# Nanobody mutations at the surface of a KTSC domain-containing protein

The nanobody covered a mixed surface of strands, loops and a helix, where aromatic and aliphatic side chains lay beside charged and polar ones. This surface belonged to the target, a KTSC domain-containing protein from Methylophaga.

Target sequence: MVKPIPPGSVTMSDWNIVVIEYEGHVVERFIGYCYEIKHFRFSSDVVEYDPVSNTGKTRSGSSYVFLDRPGKLHPVAKRFLDDFKKHPGIRLRLKYES

Starting nanobody: QVQLQESGGGLVQAGGSLRLSCTTSGFTSSIYADSWFRQAPGEEREFVGAIRWSGSSTDYADSVKGRFTISRDNAKNTFYLQMNSLKTEDTAVYYCAKGLFFLSSGNASNVDYWGQGTQVTVSS

Co-folded model of the target and the binder:
Amino acid sequence: MVKPIPPGSVTMSDWNIVVIEYEGHVVERFIGYCYEIKHFRFSSDVVEYDPVSNTGKTRSGSSYVFLDRPGKLHPVAKRFLDDFKKHPGIRLRLKYES
Amino acid sequence: QVQLQESGGGLVQAGGSLRLSCTTSGFTSSIYADSWFRQAPGEEREFVGAIRWSGSSTDYADSVKGRFTISRDNAKNTFYLQMNSLKTEDTAVYYCAKGLFFLSSGNASNVDYWGQGTQVTVSS
């Protein structure tokens, strides 16, 4: 019997949702500053984002609490995502832009 | 719910062969690479090899090249590690893993999903 991985708790700011499309499949990921590791974090696939409570859940079982509204990312995070654009067939966009 | 489960570990004599299986559920996308890592006592988790779903390309650590082969059976949602010419140095807990194919497969921090691990012990 495989036990589920216990959910982690993530506190995030300066964040967005990345929409990634490849070969007709679409996944979404949280990316932003993670207070627990004091570094940018790129989540597993998003299952839910609730804009009323400003919380999220991912397929790995982690729970996210966001301290601010989603929007523009820090330039370091944007450079991280730009490396993904080098792969043919990968399409990326930020769900929330200014 | 996403799950990965290894099976097929055990005790084998040096020079022998063993095949590990990773049965997956909750995955339907070719955006993931399938990979194997291993961890010996007192060591960090080490990359063994990876296979991309859509590209059929494989990548292996130098220490296992020519001896280990990764393969996939998409109909069974299972991928495999065939280990031949085993050495005592191959003794470790082996983990199957999935992460985005366009991230470096040799970096454990790029792994999104891990199995629980299966022990492989190679005796002399």

All structures and outcomes were computed, and none was measured experimentally. Numbering is sequential along each chain and follows no antibody scheme. Every mutation was made in the binder, within its complementarity-determining regions (CDRs).

## Trial 1

Serine 54 to phenylalanine was paired with phenylalanine 101 to valine. Ser54 had no stable contact, while Phe101 lay against target Tyr22 and Ile90. The predicted verdict for binding was severe impairment. No reliable pose emerged, possibly because valine was too short to replace the aromatic ring.

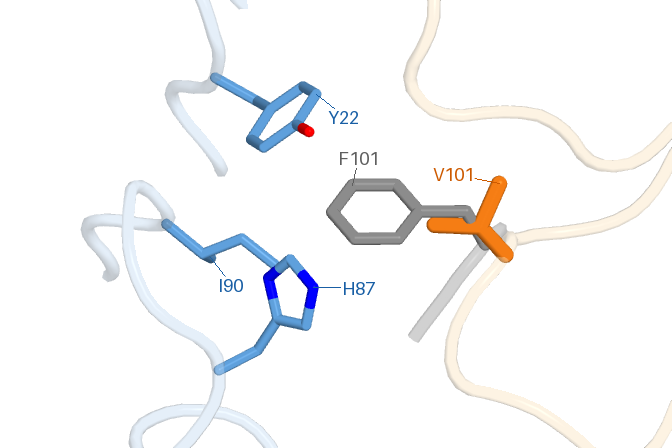
Phenylalanine 101 to valine near target Tyr22, His87 and Ile90, with the old side chain gray, the new orange and target residues blue. Dashes in these pictures mark polar contacts in a single prediction; the text goes by what most predictions agree on, which may be fewer bonds.

## Trial 2

Serine 54 to lysine, at the same unengaged position, accompanied leucine 100 to glutamine. Leu100 had rested on target Arg29 and Phe42. Following these mutations, the modelled complex was far less stable. Its geometry was uncertain, but a polar amide may have suited Phe42 poorly.

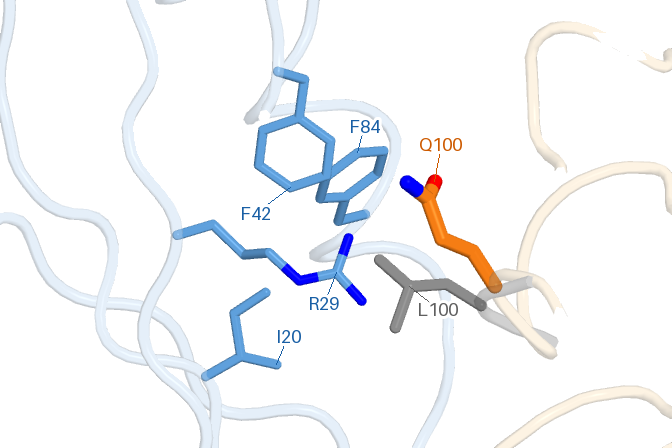
Leucine 100 to glutamine, overlaid on the earlier pose, near target Arg29 and Phe42.

## Trial 3

Threonine 28 to tyrosine and serine 29 to leucine altered CDR1, where Thr28 grazed target His25 and Ser29 sat against it. Afterward, predicted affinity was lower. The binder could not be placed reliably; the larger side chains may have crowded His25.

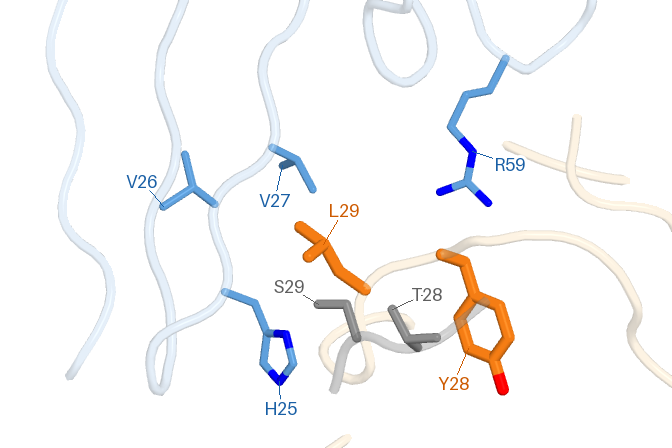
Threonine 28 to tyrosine and serine 29 to leucine, overlaid on the earlier pose, near target His25.

## Trial 4

Serine 30 to proline came with asparagine 110 to serine. Ser30 had hydrogen-bonded to target Glu23, and Asn110 had no lasting partner. This binder was predicted to bind more tightly and became the running best.

Pro30 met target Tyr22 and His25. Binder Phe27, Ile31 and Arg52 gained contacts with target Arg59, Val27 and Tyr22, respectively. Proline may have stiffened CDR1 while offering those rings a nonpolar surface, though its effect was not isolated.

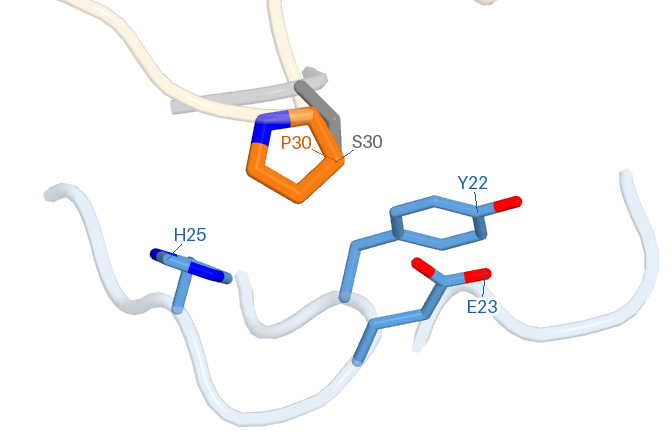
Serine 30 to proline near target Tyr22, Glu23 and His25.

## Trial 5

Aspartate 112 to leucine and tyrosine 113 to glutamate altered CDR3. Asp112 had formed a salt bridge with target Arg29 and touched Ser44, while Tyr113 covered target Ser44, Arg59 and Ser60. The computed verdict was a large impairment. No dependable pose remained, plausibly reflecting the removal of both a charge pair and aromatic packing.

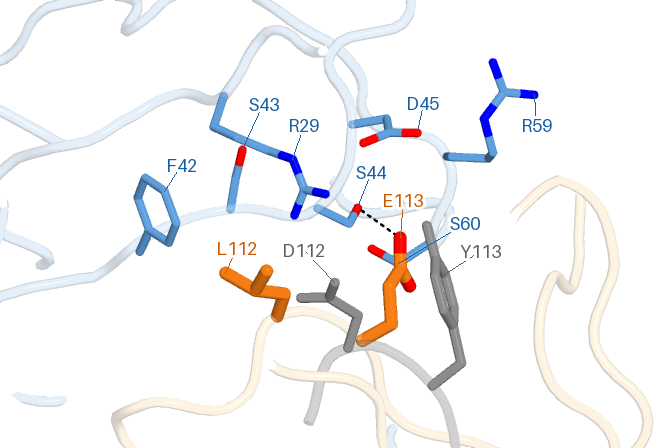
Aspartate 112 to leucine and tyrosine 113 to glutamate near target Arg29, Ser44 and Arg59.

## Trial 6

Isoleucine 31 to threonine joined leucine 100 to valine. Ile31 had contacted target Ile20, Tyr22 and Val27, and Leu100 target Arg29 and Phe42. The resulting complex was predicted to be much less stable. Its contacts were unresolved, but both smaller residues probably supplied less hydrophobic surface.

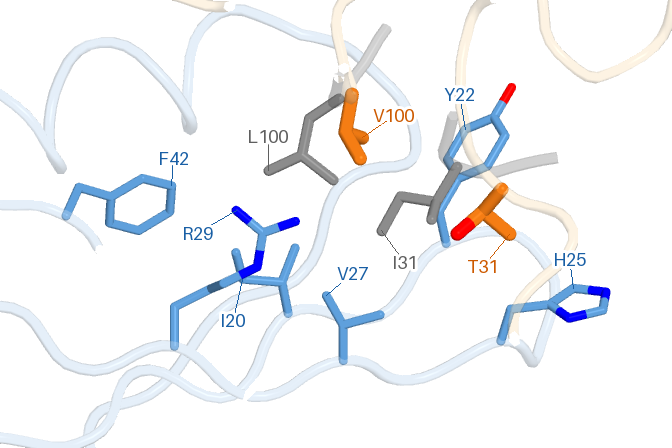
Isoleucine 31 to threonine and leucine 100 to valine, overlaid on the earlier pose, near target Tyr22 and Phe42.

## Trial 7

The mutations were serine 29 to glutamate, isoleucine 31 to tryptophan, arginine 52 to glutamine and phenylalanine 101 to tryptophan. Ser29 had brushed target His25, and the other three all contacted target Tyr22. After these changes, expected affinity was far lower. No pose was convincing; two tryptophans may have overfilled the space around Tyr22.

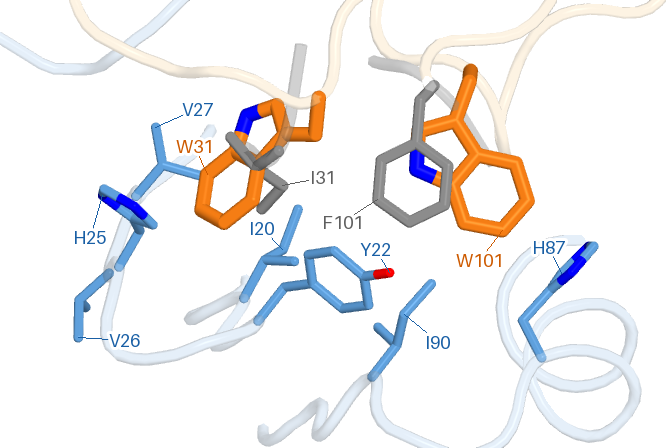
Isoleucine 31 and phenylalanine 101, each to tryptophan, near target Tyr22 and Ile90.

## Trial 8

Serine 29 to isoleucine, beside target His25, accompanied leucine 100 to isoleucine, against target Arg29 and Phe42. This variant was predicted to bind much more loosely. It had no trustworthy pose. Side-chain shape may have mattered at position 100, although added bulk at 29 could also have been responsible.

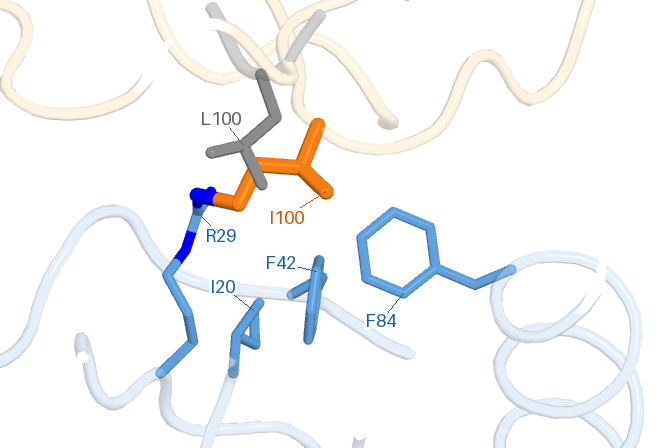
Leucine 100 to isoleucine, overlaid on the earlier pose, near target Arg29 and Phe42.

## Trial 9

This trial combined arginine 52 to leucine, serine 105 to glycine, asparagine 107 to serine and aspartate 112 to glutamate. Arg52 had hydrogen-bonded to target Tyr22 and Asp112 had paired with target Arg29; the others lacked regular partners. The prediction was severe impairment, with no settled pose. Keeping the negative charge at 112 was evidently insufficient in this combination.

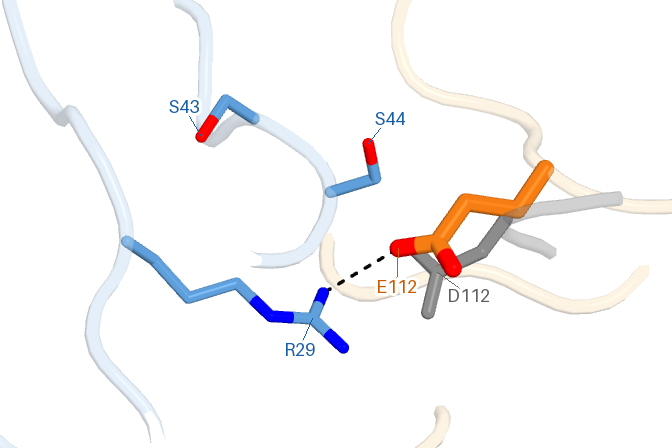
Aspartate 112 to glutamate near target Arg29, Ser43 and Ser44.

## Trial 10

Aspartate 112 to alanine and tyrosine 113 to aspartate replaced the partners of target Arg29, Ser44, Arg59 and Ser60. Following these mutations, the computed complex was far less stable. It lacked a clear arrangement, suggesting, like trial 5, a need for the salt bridge, the ring or both.

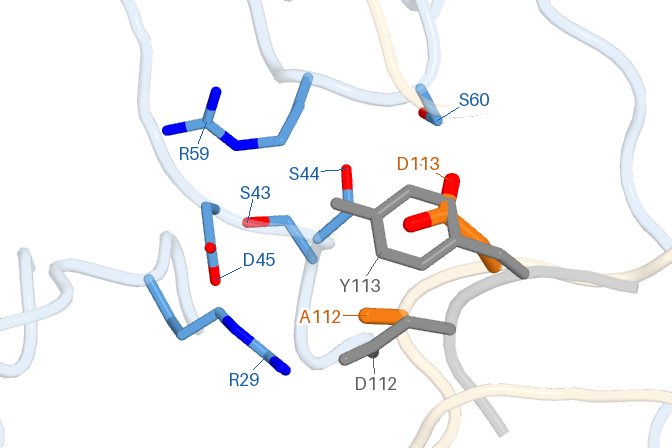
Aspartate 112 to alanine and tyrosine 113 to aspartate near target Arg29 and Arg59.

## Trial 11

Phenylalanine 27 to lysine came with glycine 106 to proline. Phe27 had leaned on target Arg59, whereas Gly106 had no stable contact. Afterward, predicted affinity was higher, and both mutations were carried forward.

Neither new residue engaged the target consistently, but the pose shifted. Binder Ser29 gained a hydrogen bond to target His25, and binder Ser109 met target Arg41 and the Phe42 backbone. Binder Ile31 lost target Ile20, and binder Tyr32 lost hydrogen bonds to target Arg29 and Asp45. The benefit was probably indirect, perhaps through a more constrained CDR3.

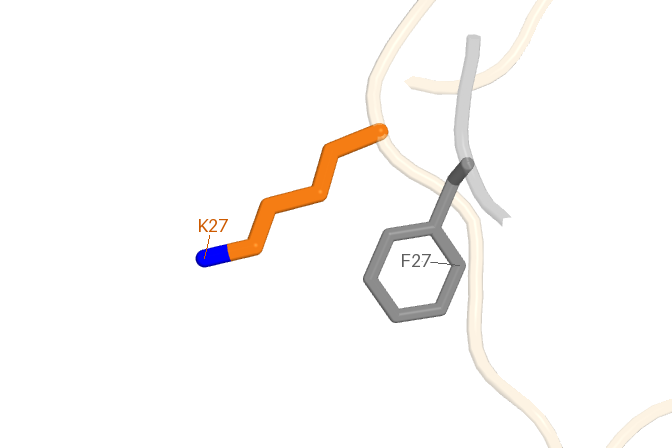
Phenylalanine 27 to lysine, with the old binder overlaid on the new pose and no target residue near enough to draw.

## Trial 12

The mutations were isoleucine 31 to leucine, serine 54 to arginine, alanine 108 to asparagine and aspartate 112 to asparagine. Ile31 had touched target Tyr22, Ser54 was unengaged, Ala108 skimmed target Pro4, and Asp112 held target Arg29 and the Asp45 backbone. The variant was predicted to bind more loosely than the running best.

Leu31 contacted target Tyr22, His25 and Val27, Arg54 formed a salt bridge with target Glu23, and Asn108 had no steady partner. Asn112 hydrogen-bonded to target Arg29 and Asp45. Losing the charge pair with Arg29, along with binder Ser29's bond to His25, may have outweighed the gains.

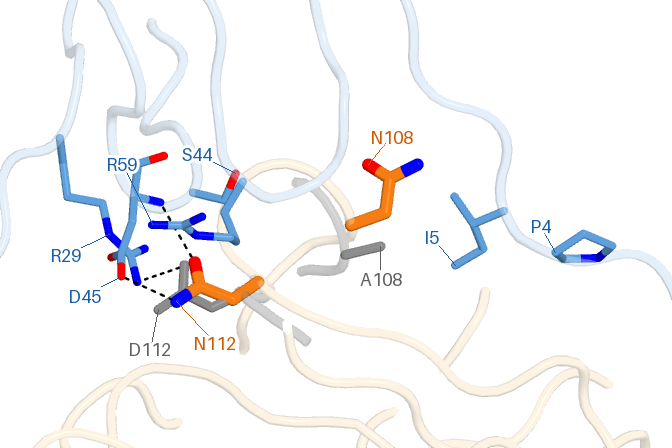
Aspartate 112 and alanine 108, each to asparagine, near target Pro4, Arg29 and Asp45.

## Trial 13

Isoleucine 31 to leucine, against target Tyr22, accompanied alanine 108 to phenylalanine, at the edge of target Pro4. The modelled verdict was a large impairment, without a reliable pose. Because Leu31 had been accommodated in trial 12, the bulky Phe108 seemed the likelier cause.

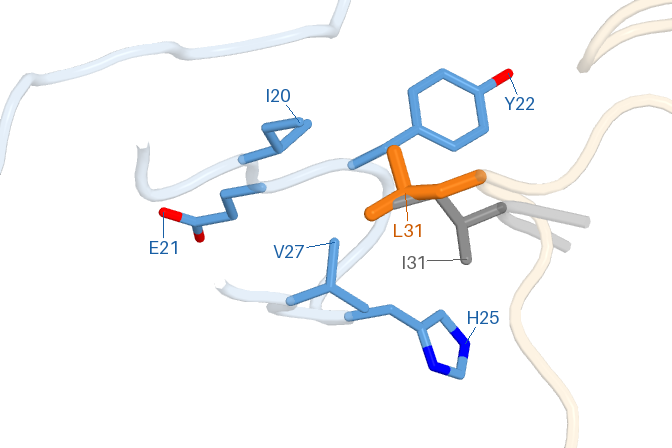
Isoleucine 31 to leucine near target Tyr22, His25 and Val27.

## Trial 14

This trial combined tyrosine 32 to phenylalanine, leucine 100 to tyrosine, phenylalanine 102 to tryptophan and valine 111 to methionine. Tyr32 and Val111 had made only glancing contacts. Leu100 lay on target Arg29 and Phe42, and Phe102 nestled among target Ile20, Phe84, His87 and Ile90. The predicted complex was much less stable. Its pose was undetermined; larger rings at 100 and 102 may not have fitted.

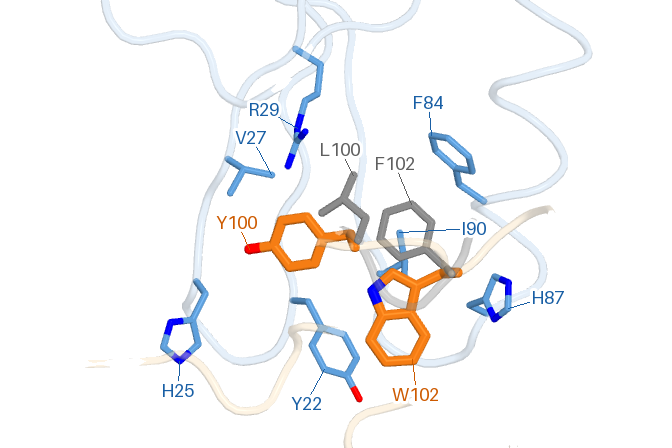
Leucine 100 to tyrosine and phenylalanine 102 to tryptophan, overlaid on the earlier pose, near target Arg29, Phe84 and His87.

## Trial 15

The mutations were alanine 33 to lysine, serine 54 to arginine, leucine 103 to valine and serine 105 to alanine. Only Leu103 had persistent contacts, with target Phe42 and Phe84. Afterward, computed affinity was higher, and this variant became the running best.

Arg54 formed a salt bridge with target Glu23, Val103 kept only Phe84, and Lys33 and Ala105 remained unengaged. The charge pair plausibly helped, although it had not ensured improvement in trial 12.

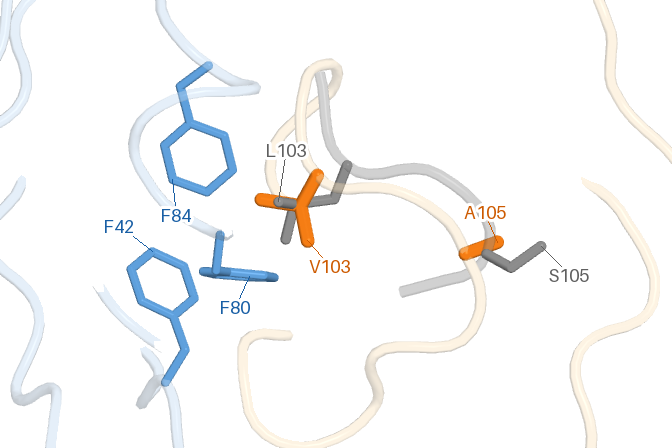
Leucine 103 to valine and serine 105 to alanine near target Phe42, Phe80 and Phe84.

## Trial 16

Two reversions, arginine 54 to serine and valine 103 to leucine, joined asparagine 107 to serine and serine 110 to arginine. Arg54 had paired with target Glu23, Val103 touched target Phe84, Asn107 grazed target Phe42 and Phe80, and Ser110 contacted target Arg29 and Phe42. This binder was expected to bind far more loosely.

The pose shifted, with Leu103 regaining Phe42, Arg110 reaching Phe80 and both new serines unengaged. Loss of the Glu23 salt bridge and Ser110's contacts probably contributed.

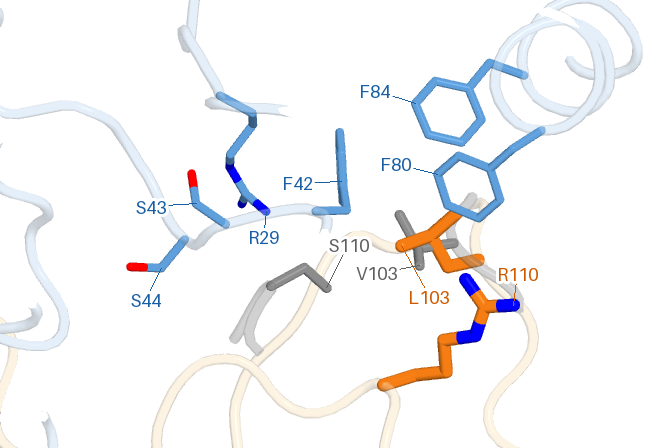
Valine 103 to leucine and serine 110 to arginine near target Phe42, Phe80 and Phe84.

## Trial 17

The mutations were tyrosine 32 to tryptophan, leucine 100 to arginine, serine 110 to glutamate and tyrosine 113 to arginine. Tyr32 had brushed target Val27 and Arg29, Leu100 and Ser110 contacted target Arg29 and Phe42, and Tyr113 rested on target Arg59. The predicted verdict was severe impairment. No credible pose emerged, perhaps because the new arginines were repelled by those of the target.

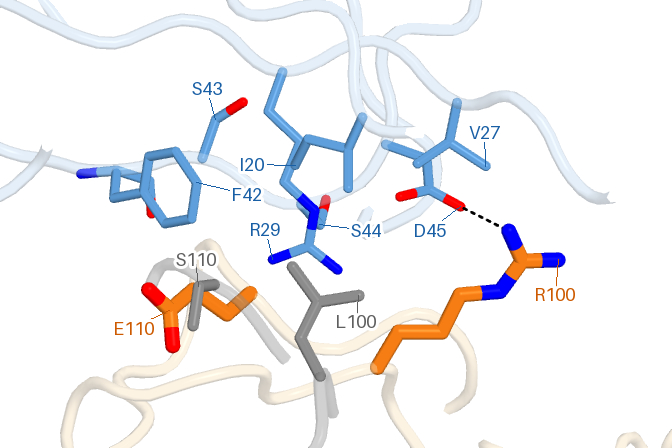
Leucine 100 to arginine and serine 110 to glutamate near target Arg29 and Phe42.

## The best design and the target's preferences

The best design came from trial 15 and also carried the mutations of trials 4 and 11. It was predicted to bind far better than the start, with a confidently modelled interface.

Final nanobody: QVQLQESGGGLVQAGGSLRLSCTTSGKTSPIYKDSWFRQAPGEEREFVGAIRWRGSSTDYADSVKGRFTISRDNAKNTFYLQMNSLKTEDTAVYYCAKGLFFVSAPNASSVDYWGQGTQVTVSS

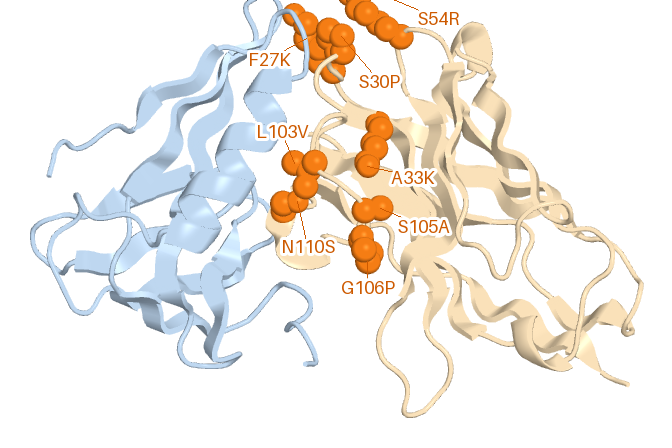
The final complex, with the target pale blue, the binder pale orange and side chains differing from the start as orange spheres.

Because mutations always came in groups, preferences at single positions remained inferences. The predictions favored a hydrophobic CDR3 core, with leucine at 100 against target Arg29 and Phe42, phenylalanines at 101 and 102 across target Ile20, Tyr22, Phe84, His87 and Ile90, and an aliphatic residue at 103 on Phe84. In CDR1, they favored proline at 30 and isoleucine at 31 against target Tyr22.

Around this core, they favored aspartate at 112 opposite target Arg29, arginine at 54 opposite target Glu23, tyrosine at 113 on target Arg59, and small polar serines at 29, 109 and 110. They disfavored combinations that replaced binder Leu100, even conservatively, resized the core phenylalanines, enlarged Ser29, altered Asp112 or put a charge at 113.